Antibody variants against ferrous iron transport protein A

An arginine in a loop of ferrous iron transport protein A, from Pseudomonadota, meets acidic residues from both chains of the starting antibody Fv. All structures and outcomes here come from computation, and none has been measured.

Target: MQLRDMKPGQRGVVKGFLPGNTEYRKKLFSLGVLPNTRFEVTRVAPLGDPVEIKLRGSFISVRKAEIEIIDVRPL

Starting antibody: VH: EVQLVQSGAEVKKPGSSVKVSCKASGYTFTSYNLHWVRQAPGQGLEWIGEIIPYYEVTNYNQKFKDRATLTVDKSTSTAYMELSSLRSEDTAVYYCARILSPYDGVHSFAIWGQGTLVTVSS VL: DIQMTQSPSSVSASVGDRVTITCKASQGISDDLAWYQQKPGKSPKLLIYAASNLQSGVPSRFSDSGSGTDFTLTISSLQPEDFATYFCQQYYDDPLTFGGGTKVEIK

Predicted structure:
């Protein structure tokens, strides 16, 4: 399942990342988007980009290509 | 059969560094977050940080970010915690600890190393 | 940081007694709470995770109640092997934080 399929108020866990996108993955790590991290979707922009999530006490915005590489498990 | 076996006790002088090892066995090392936690004598537990061995990515307690370094050697299934600029208040038992499950977001520690006493004194 | 306040700091009890230990978080942590037992010179042992789930191999006399900010560990009938120190831990936000501990002593 990917992050873009989630709605505001839904919770999930980061499972990992699609292969071949090392640059986007490193950026996501620096924002705290790590494997086995719980999150809540707080806002989805009208076109599905950006998606705002709360994780580990912070609110972050995840954009277009980043949204597509994040593999998640809904809670 | 799942085990975390840590290196032996160390006595260090203020200003030096210590590197504690944690050898994992009985499970897939790269599948589970590994955490480091310390306990000063007669005190509670304090979280230092975590490492995700598959990606070799770290997440630190901000208190330790400038002095702690977490690494792994995947070929030997061994994790390391290095703490620099040691002070007397760093005297503690240092534990490595593994999460219960890799996919549920639960950061409780099901498996613990035996602990490594680090004593910092002149 | 989320502070975890345990009470009491110690309790003297006899075998067979019901013992309760409380853990209060400085803000809501949902069910993201674990309990550990630690004996002198030993590593902590996980008892309960996700506030209500008993870890495999842990006796059913151990239970948790509560959610949000106030959590209670109960030992329904204290056994000789239960004399130890008990810690709560939150994993809701970074840094992960632990309670100060409750020492359960033989009377």
């Amino acid at each position: 399942m990917q992050l873009r399929d989630m709605k505001p108020g839904q919770r999930g866990v980061v499972k990992g990342f699609l292969p071949g996108n090392t640059e986007y993955r490193k950026k996501l790590f620096s924002l705290g988007v790590l494997p086995n991290t719980r999150f809540e979707v707080t806002r989805v922009a009208p076109l599905g980009d950006p998606v705002e999530i709360k994780l580990r006490g912070s609110f972050i915005s995840v954009r277009k290509a980043e949204i597509e590489i994040i593999d998640v498990r809904p809670l | 059969e799942v085990q975390l076996v840590q290196s032996g006790a160390e006595v260090k002088k203020p200003g030096s560094s210590v590197k504690v090892s944690c050898k994992a066995s009985g499970y897939t090392f790269t599948s589970y977050n590994l955490h480091w936690v310390r306990q000063a004598p007669g005190q509670g537990l304090e979280w230092i940080g975590e490492i995700i061995p598959y990606y070799e990515v770290t997440n630190y307690n901000q208190k330790f970010k400038d002095r702690a370094t977490l690494t792994v050697d995947k070929s030997t299934s061994t994790a390391y915690m290095e703490l620099s600029s040691l002070r007397s208040e760093d005297t503690a038992v240092y534990y490595c600890a593994r999460i219960l499950s890799p996919y549920d977001g639960v950061h409780s520690f099901a498996i613990w190393g035996q602990g490594t006493l680090v004593t910092v004194s002149s | 940081d989320i502070q975890m306040t345990q009470s009491p700091s110690s309790v003297s009890a006899s075998v067979g007694d019901r013992v309760t230990i409380t853990c209060k978080a400085s803000q809501g942590i949902s069910d993201d709470l674990a309990w550990y037992q630690q004996k002198p010179g030993k590593s902590p042992k996980l008892l309960i995770y996700a506030a209500s789930n008993l870890q495999s191999g842990v006796p059913s006399r151990f239970s948790d109640s509560g959610s949000g900010t106030d959590f209670t560990l109960t030992i329904s009938s204290l056994q000789p092997e239960d004399f130890a120190t008990y810690f709560c831990q939150q994993y809701y936000d970074d840094p992960l934080t632990f309670g100060g501990g409750t020492k359960v002593e033989i009377k």

Numbering runs sequentially along each chain. Antibody residues are marked heavy or light; all others, including that arginine, R56, belong to the target.

Round 1. Heavy Y103 makes a backbone hydrogen bond with R73, light D93 bonds to the G57 backbone, and light D94 forms a salt bridge with R56. What does heavy Y103D/light D93S/light D94E do?

Prediction: Binding becomes far more likely, and all three mutations are kept. Heavy D103 adds a salt bridge to K15, light E94 keeps its bridge and adds a backbone bond with R56, and light S93 only grazes that loop. The new charge pair plausibly helps, though no mutation is tested alone.

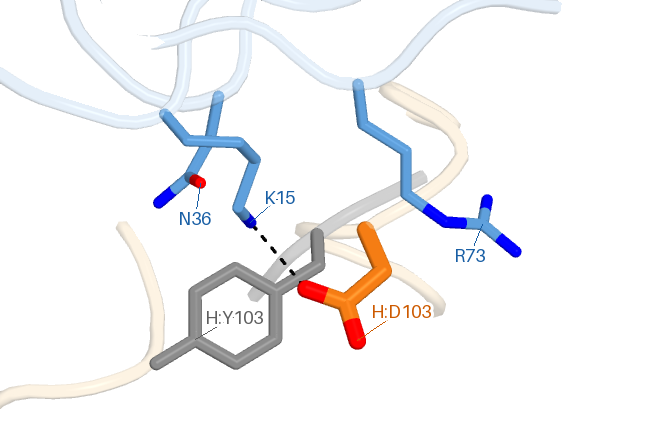
Heavy Y103D, with the old side chain gray, the new one orange, and target K15, N36 and R73 blue. Here and below, any dashes link polar atoms that lie close in one sampled model; a bond that most other predictions lack is treated as absent in the text.

Round 2. Heavy V57 rests against F29 and L34, heavy D104 bonds with R38 and R73, and heavy G105 brushes V13, N36 and R38. How does heavy V57F/D104V/G105E fare?

Prediction: It is far less likely to bind than the best design so far. The model cannot place it reliably, so contacts offer no explanation.

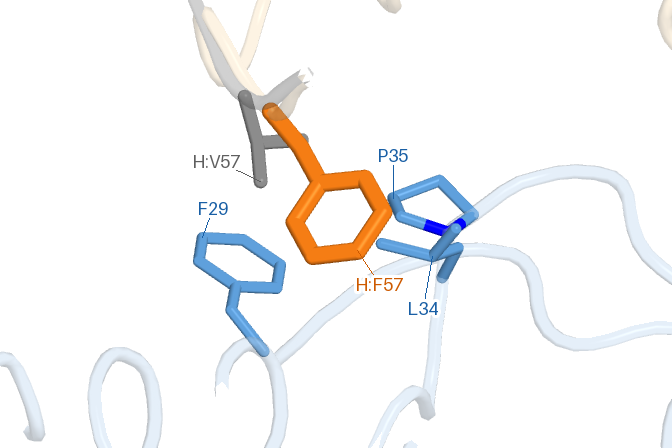
Heavy V57F, laid onto the earlier pose beside target F29, L34 and P35.

Round 3. Heavy I52 lies against L34 and P35, while heavy D103 pairs with K15. What follows from heavy I52V/D103Y?

Prediction: The modelled chance of binding falls. The shorter heavy V52 reaches only P35, and heavy Y103 touches K15 without balancing its charge. Either loss could be responsible.

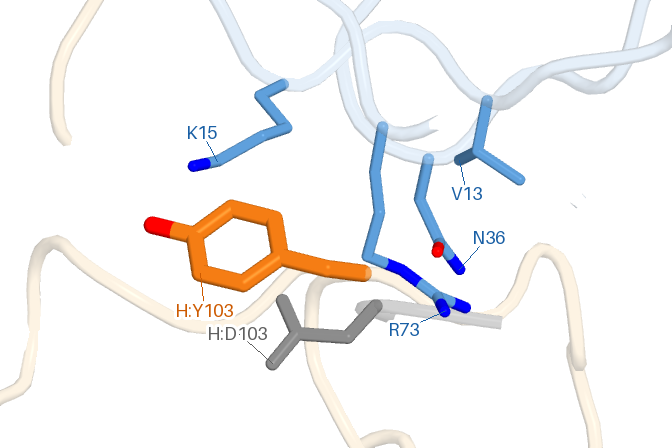
Heavy D103Y with target V13, K15, N36 and R73.

Round 4. Heavy Y55 nestles among G16, F17, R25, F29 and P35, hydrogen-bonding to the F17 backbone, and heavy D104 pairs with R73. What about heavy Y55W/D104E?

Prediction: Binding is much less likely, and no dependable pose emerges. Both mutations keep their chemical class, but tryptophan is bulkier and lacks tyrosine's hydroxyl, which may matter here.

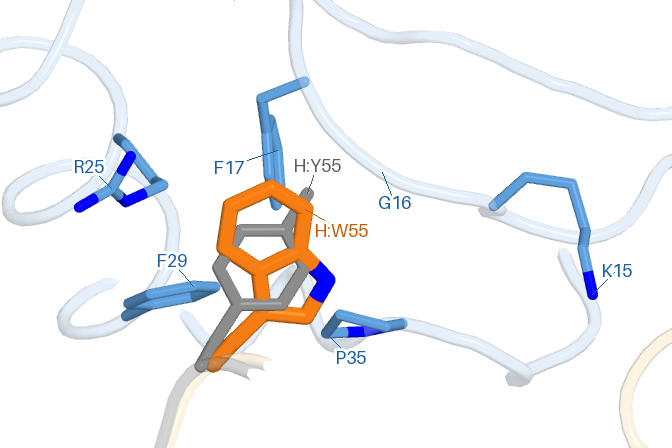
Heavy Y55W, overlaid on the earlier pose near target F17, R25, F29 and P35.

Round 5. R38 has a backbone bond with heavy D104, slight contact with heavy G105 and a salt bridge with light D32. What happens with heavy D104W/heavy G105H/light D32E?

Prediction: This variant is far less likely to bind, and its placement is uncertain. Two large rings may distort CDR-H3, though the mutations' effects cannot be separated.

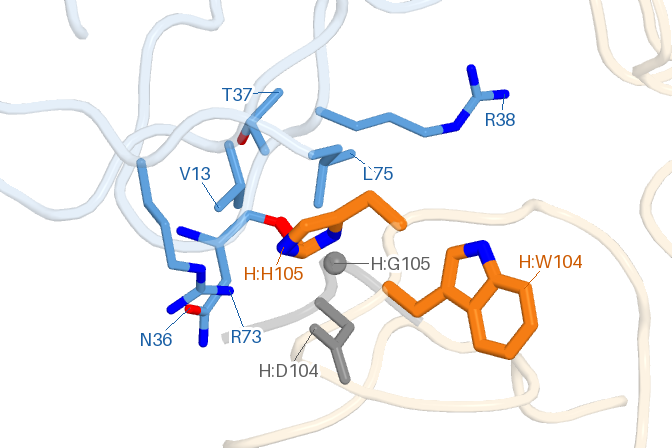
Heavy D104W/G105H with target V13, N36, R38 and R73.

Round 6. Heavy D103 pairs with K15, light Y92 hydrogen-bonds to K54, and light S93 skims R56 and G57. How does heavy D103I/light Y92Q/light S93E compare?

Prediction: The likelihood of binding drops sharply. Heavy I103 makes only backbone bonds, with N36 and R73, and neither new light residue holds a contact. Losing the partners of both lysines is a plausible cause.

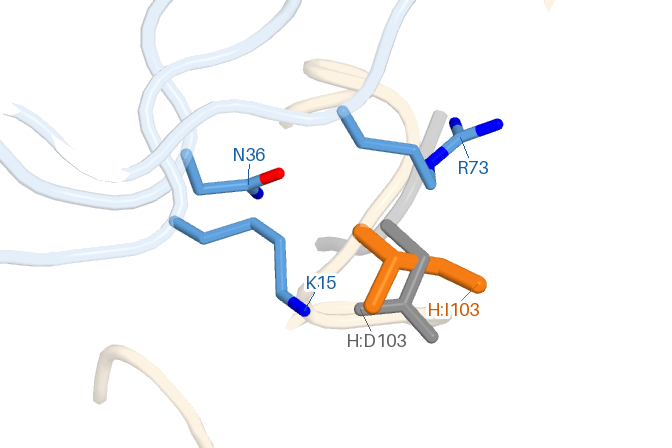
Heavy D103I with target K15, N36 and R73.

Round 7. Heavy N33 hydrogen-bonds to N36, and light D31 just reaches R38. What comes of heavy N33D/light D31M?

Prediction: By the model, binding is far less likely. Heavy D33 loses the hydrogen bond, light M31 has no stable partner, and the CDR-H3 salt bridges to K15 and R73 disappear. Aspartate lacks asparagine's hydrogen-bond donor, which may unsettle this region.

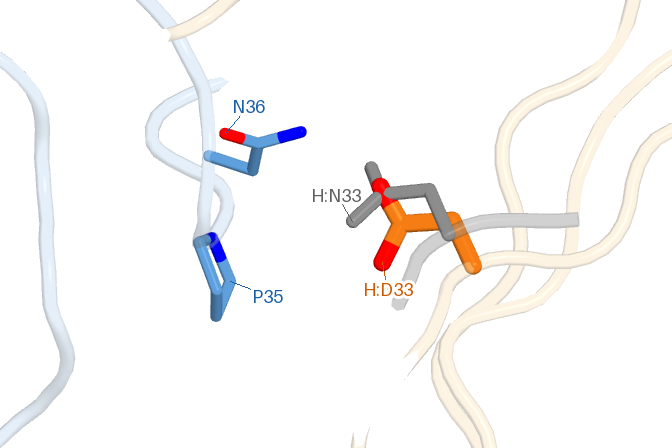
Heavy N33D with target P35 and N36.

Round 8. Heavy V57 contacts F29 and L34, and heavy P102 sits against N36. What is the effect of heavy V57R/P102Q?

Prediction: The antibody becomes much less likely to bind, with no trustworthy pose. A charge beside hydrophobic residues, or a loop freed from proline's restraint, could account for it.

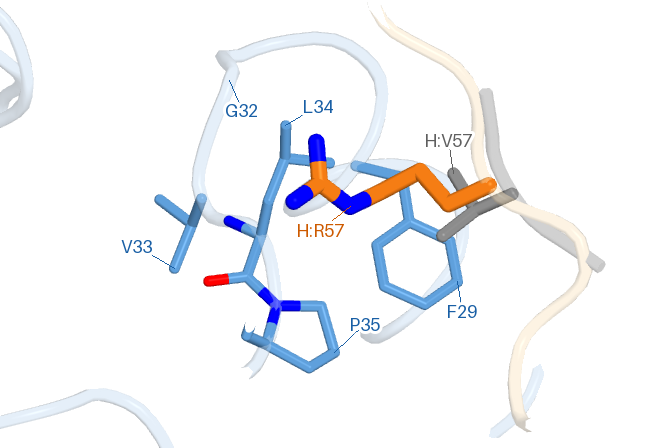
Heavy V57R, laid onto the earlier pose near target F29, L34 and P35.

Round 9. Heavy V57 touches F29 and L34, heavy P102 touches N36, and light S93 grazes R56 and G57. Where does heavy V57F/heavy P102H/light S93Q lead?

Prediction: Binding is far less likely. Heavy F57 keeps both hydrophobic partners and light Q93 leans on R56, but heavy H102 hardly meets N36 and the K15 salt bridge is gone. This suggests a disturbed CDR-H3.

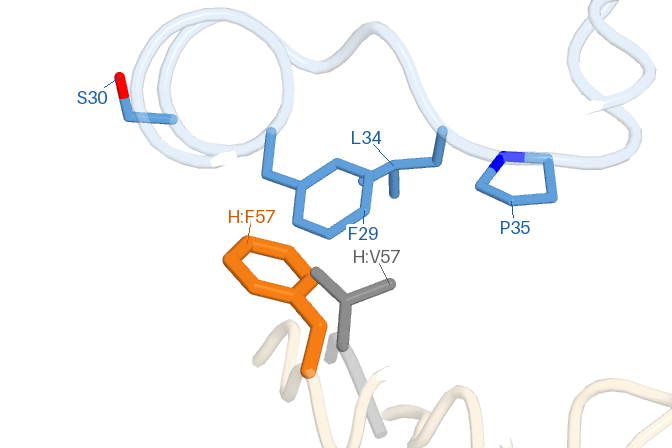
Heavy V57F with target F29, S30, L34 and P35.

Round 10. Heavy N33 and heavy P102 both engage N36, by hydrogen bonding and packing respectively. What does heavy N33T/P102Y change?

Prediction: The chance of binding falls steeply. Heavy T33 makes no lasting contact, heavy Y102 only brushes N36, and heavy Y55 loses G16 and F17. Disruption around N36 seems to spread to the neighbouring patch.

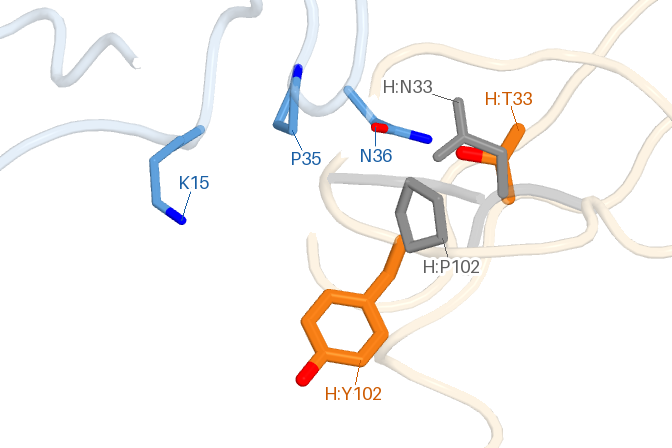
Heavy N33T/P102Y with target K15, P35 and N36.

Round 11. Heavy I52 contacts L34 and P35, and heavy D104 has a backbone bond with R38 and a salt bridge with R73. How does heavy I52L/D104K fare?

Prediction: It is about equally likely to bind, and the best design so far stays. Heavy L52 retains P35, heavy K104 retains the backbone bond, and heavy D103 takes over the R73 bridge. That handover may cushion the charge reversal.

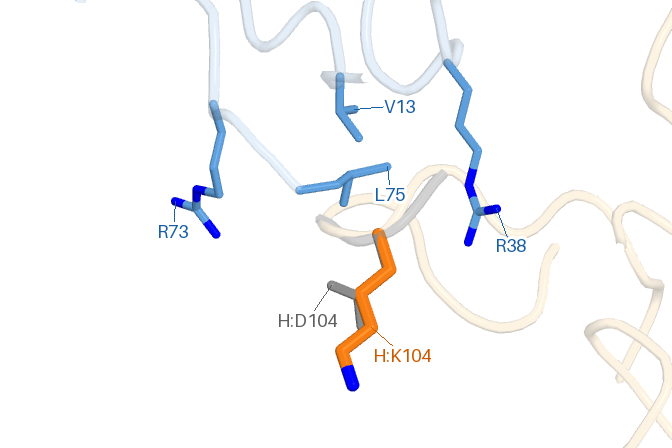
Heavy D104K with target V13, R38, R73 and L75.

Round 12. Heavy V57 meets F29 and L34, heavy D103 pairs with K15, and light Y92 bonds to K54. What about heavy V57L/heavy D103W/light Y92W?

Prediction: The model finds binding much less likely and settles on no clear arrangement. Added bulk and the missing acid are both possible causes.

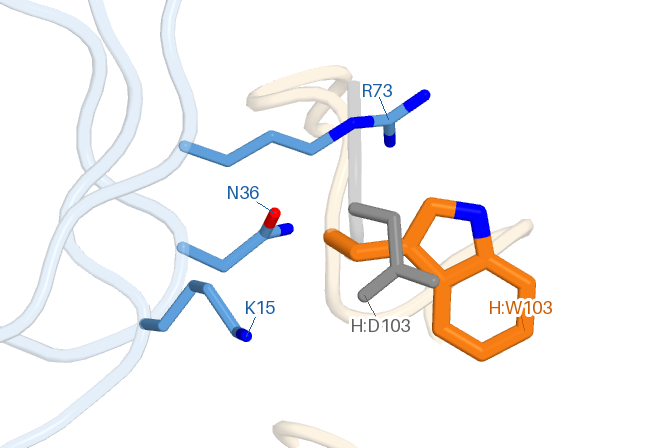
Heavy D103W with target K15, N36 and R73.

Round 13. Heavy P102 rests on N36, while light S93 skims R56 and G57. What results from heavy P102K/light S93D?

Prediction: This pair leaves the antibody far less likely to bind. Light D93 stays marginal, heavy K102 scarcely reaches N36, and the K15 salt bridge breaks. A flexible, positive residue probably suits this basic neighbourhood less than proline does.

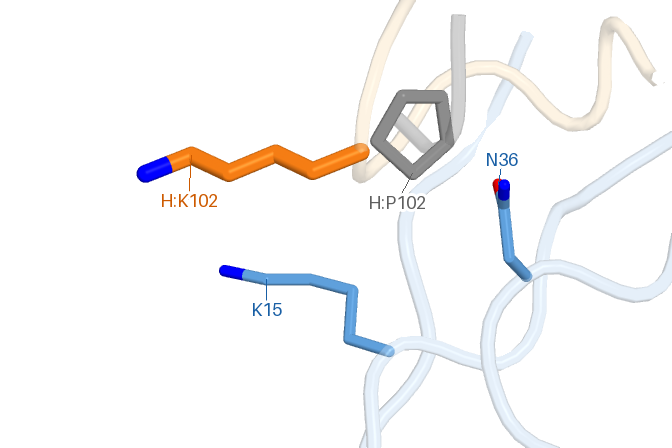
Heavy P102K with target K15 and N36.

Round 14. Heavy Y55 covers the patch around F17 and F29, heavy P102 touches N36, and heavy H107 hydrogen-bonds to R56 and the N36 backbone. How does heavy Y55S/P102Y/H107Y compare?

Prediction: Binding becomes much less likely, and the pose is unresolved. Serine presumably cannot cover the same surface, but all three mutations alter contact residues.

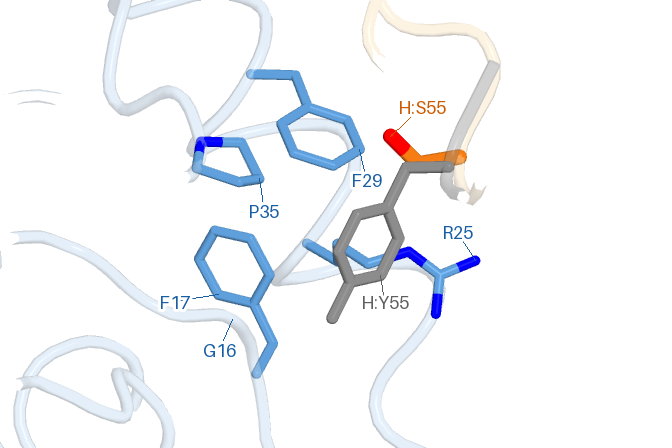
Heavy Y55S, overlaid on the earlier pose near target F17, R25, F29 and P35.

Round 15. Light D32 forms a salt bridge with R38, as light E94 does with R56. What happens with light D32E/E94D?

Prediction: The variant is more likely to bind and becomes the best design so far. Light E32 bridges both R11 and R38, while light D94 preserves the R56 contacts. Light D31 also pairs with R38, and light L96 settles against R56. Glutamate's longer reach may explain the gain, although the two mutations come together.

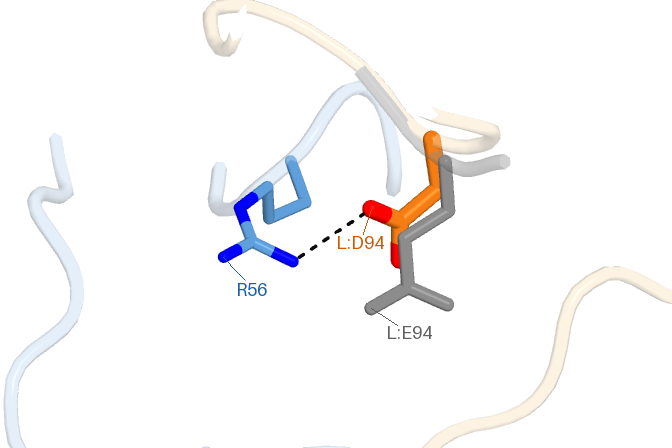
Light E94D with target R56.

Round 16. Heavy E50 pairs with R56, heavy V57 touches F29, and heavy D103 pairs with K15. What does heavy E50Y/V57F/D103Y do?

Prediction: The likelihood of binding is far lower. Heavy F57 contacts F29 and L34, but heavy Y50 merely grazes L34, and heavy Y103 makes only backbone bonds. Aromatic packing apparently cannot replace the lost salt bridges.

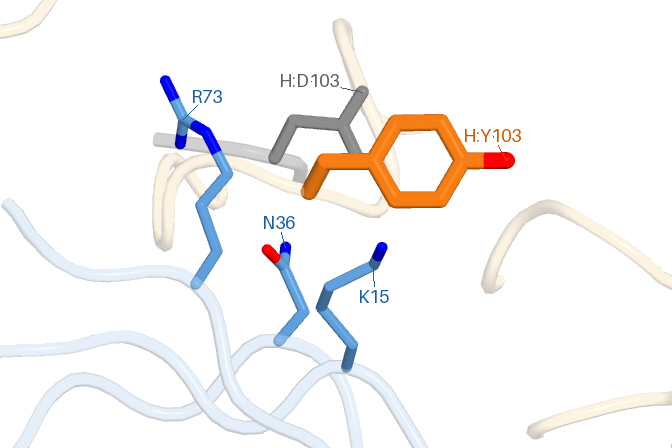
Heavy D103Y with target K15, N36 and R73.

Round 17. Light Y92 now only brushes K54, R56 and G57, and light S93 brushes the last two. What follows from light Y92D/S93A?

Prediction: Binding is about as likely as before, and neither mutation is kept. Both new residues stay at the fringe of R56 and G57, which may explain the tolerance, even though light E32 loses its R38 bridge.

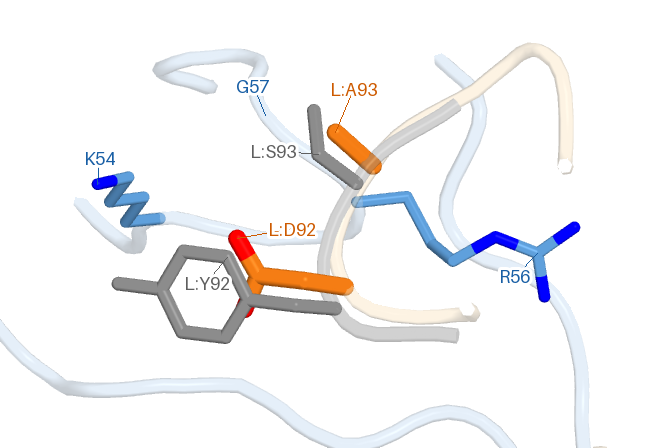
Light Y92D/S93A with target K54, R56 and G57.

The best design overall comes from round 15 and differs from the start by heavy Y103D/light D32E/light D93S. By the model, it is far more likely to bind than the start, and its interface is confidently predicted.

Final antibody: VH: EVQLVQSGAEVKKPGSSVKVSCKASGYTFTSYNLHWVRQAPGQGLEWIGEIIPYYEVTNYNQKFKDRATLTVDKSTSTAYMELSSLRSEDTAVYYCARILSPDDGVHSFAIWGQGTLVTVSS VL: DIQMTQSPSSVSASVGDRVTITCKASQGISDELAWYQQKPGKSPKLLIYAASNLQSGVPSRFSDSGSGTDFTLTISSLQPEDFATYFCQQYYSDPLTFGGGTKVEIK

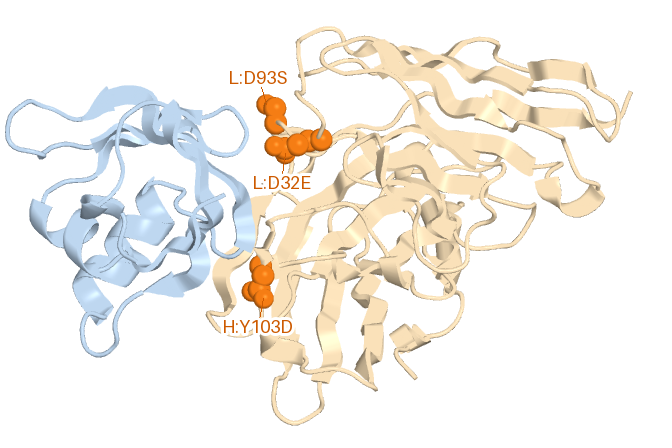
The final complex, with the target pale blue, the antibody pale orange, and side chains that differ from the start as orange spheres.

What does this target want from a binder? The predictions favor acids facing its basic residues: heavy D103 at K15, heavy E50 and light D94 at R56, light D31 at R38, and the longer light E32 spanning R11 and R38. They favor aromatic heavy Y55, with compact hydrophobic heavy I52 and heavy V57, on the patch around F29 and P35. Around N36, they favor the amide of heavy N33, the rigidity of heavy P102 and the hydrogen bonding of heavy H107.

Light positions 92 and 93 appear more forgiving, and heavy 104 accepts lysine in one combination. The predictions discourage replacing heavy N33, heavy Y55 or heavy P102, enlarging heavy V57 or heavy G105, and removing the acid at heavy 103. Because every round combines mutations, each of these preferences remains an inference.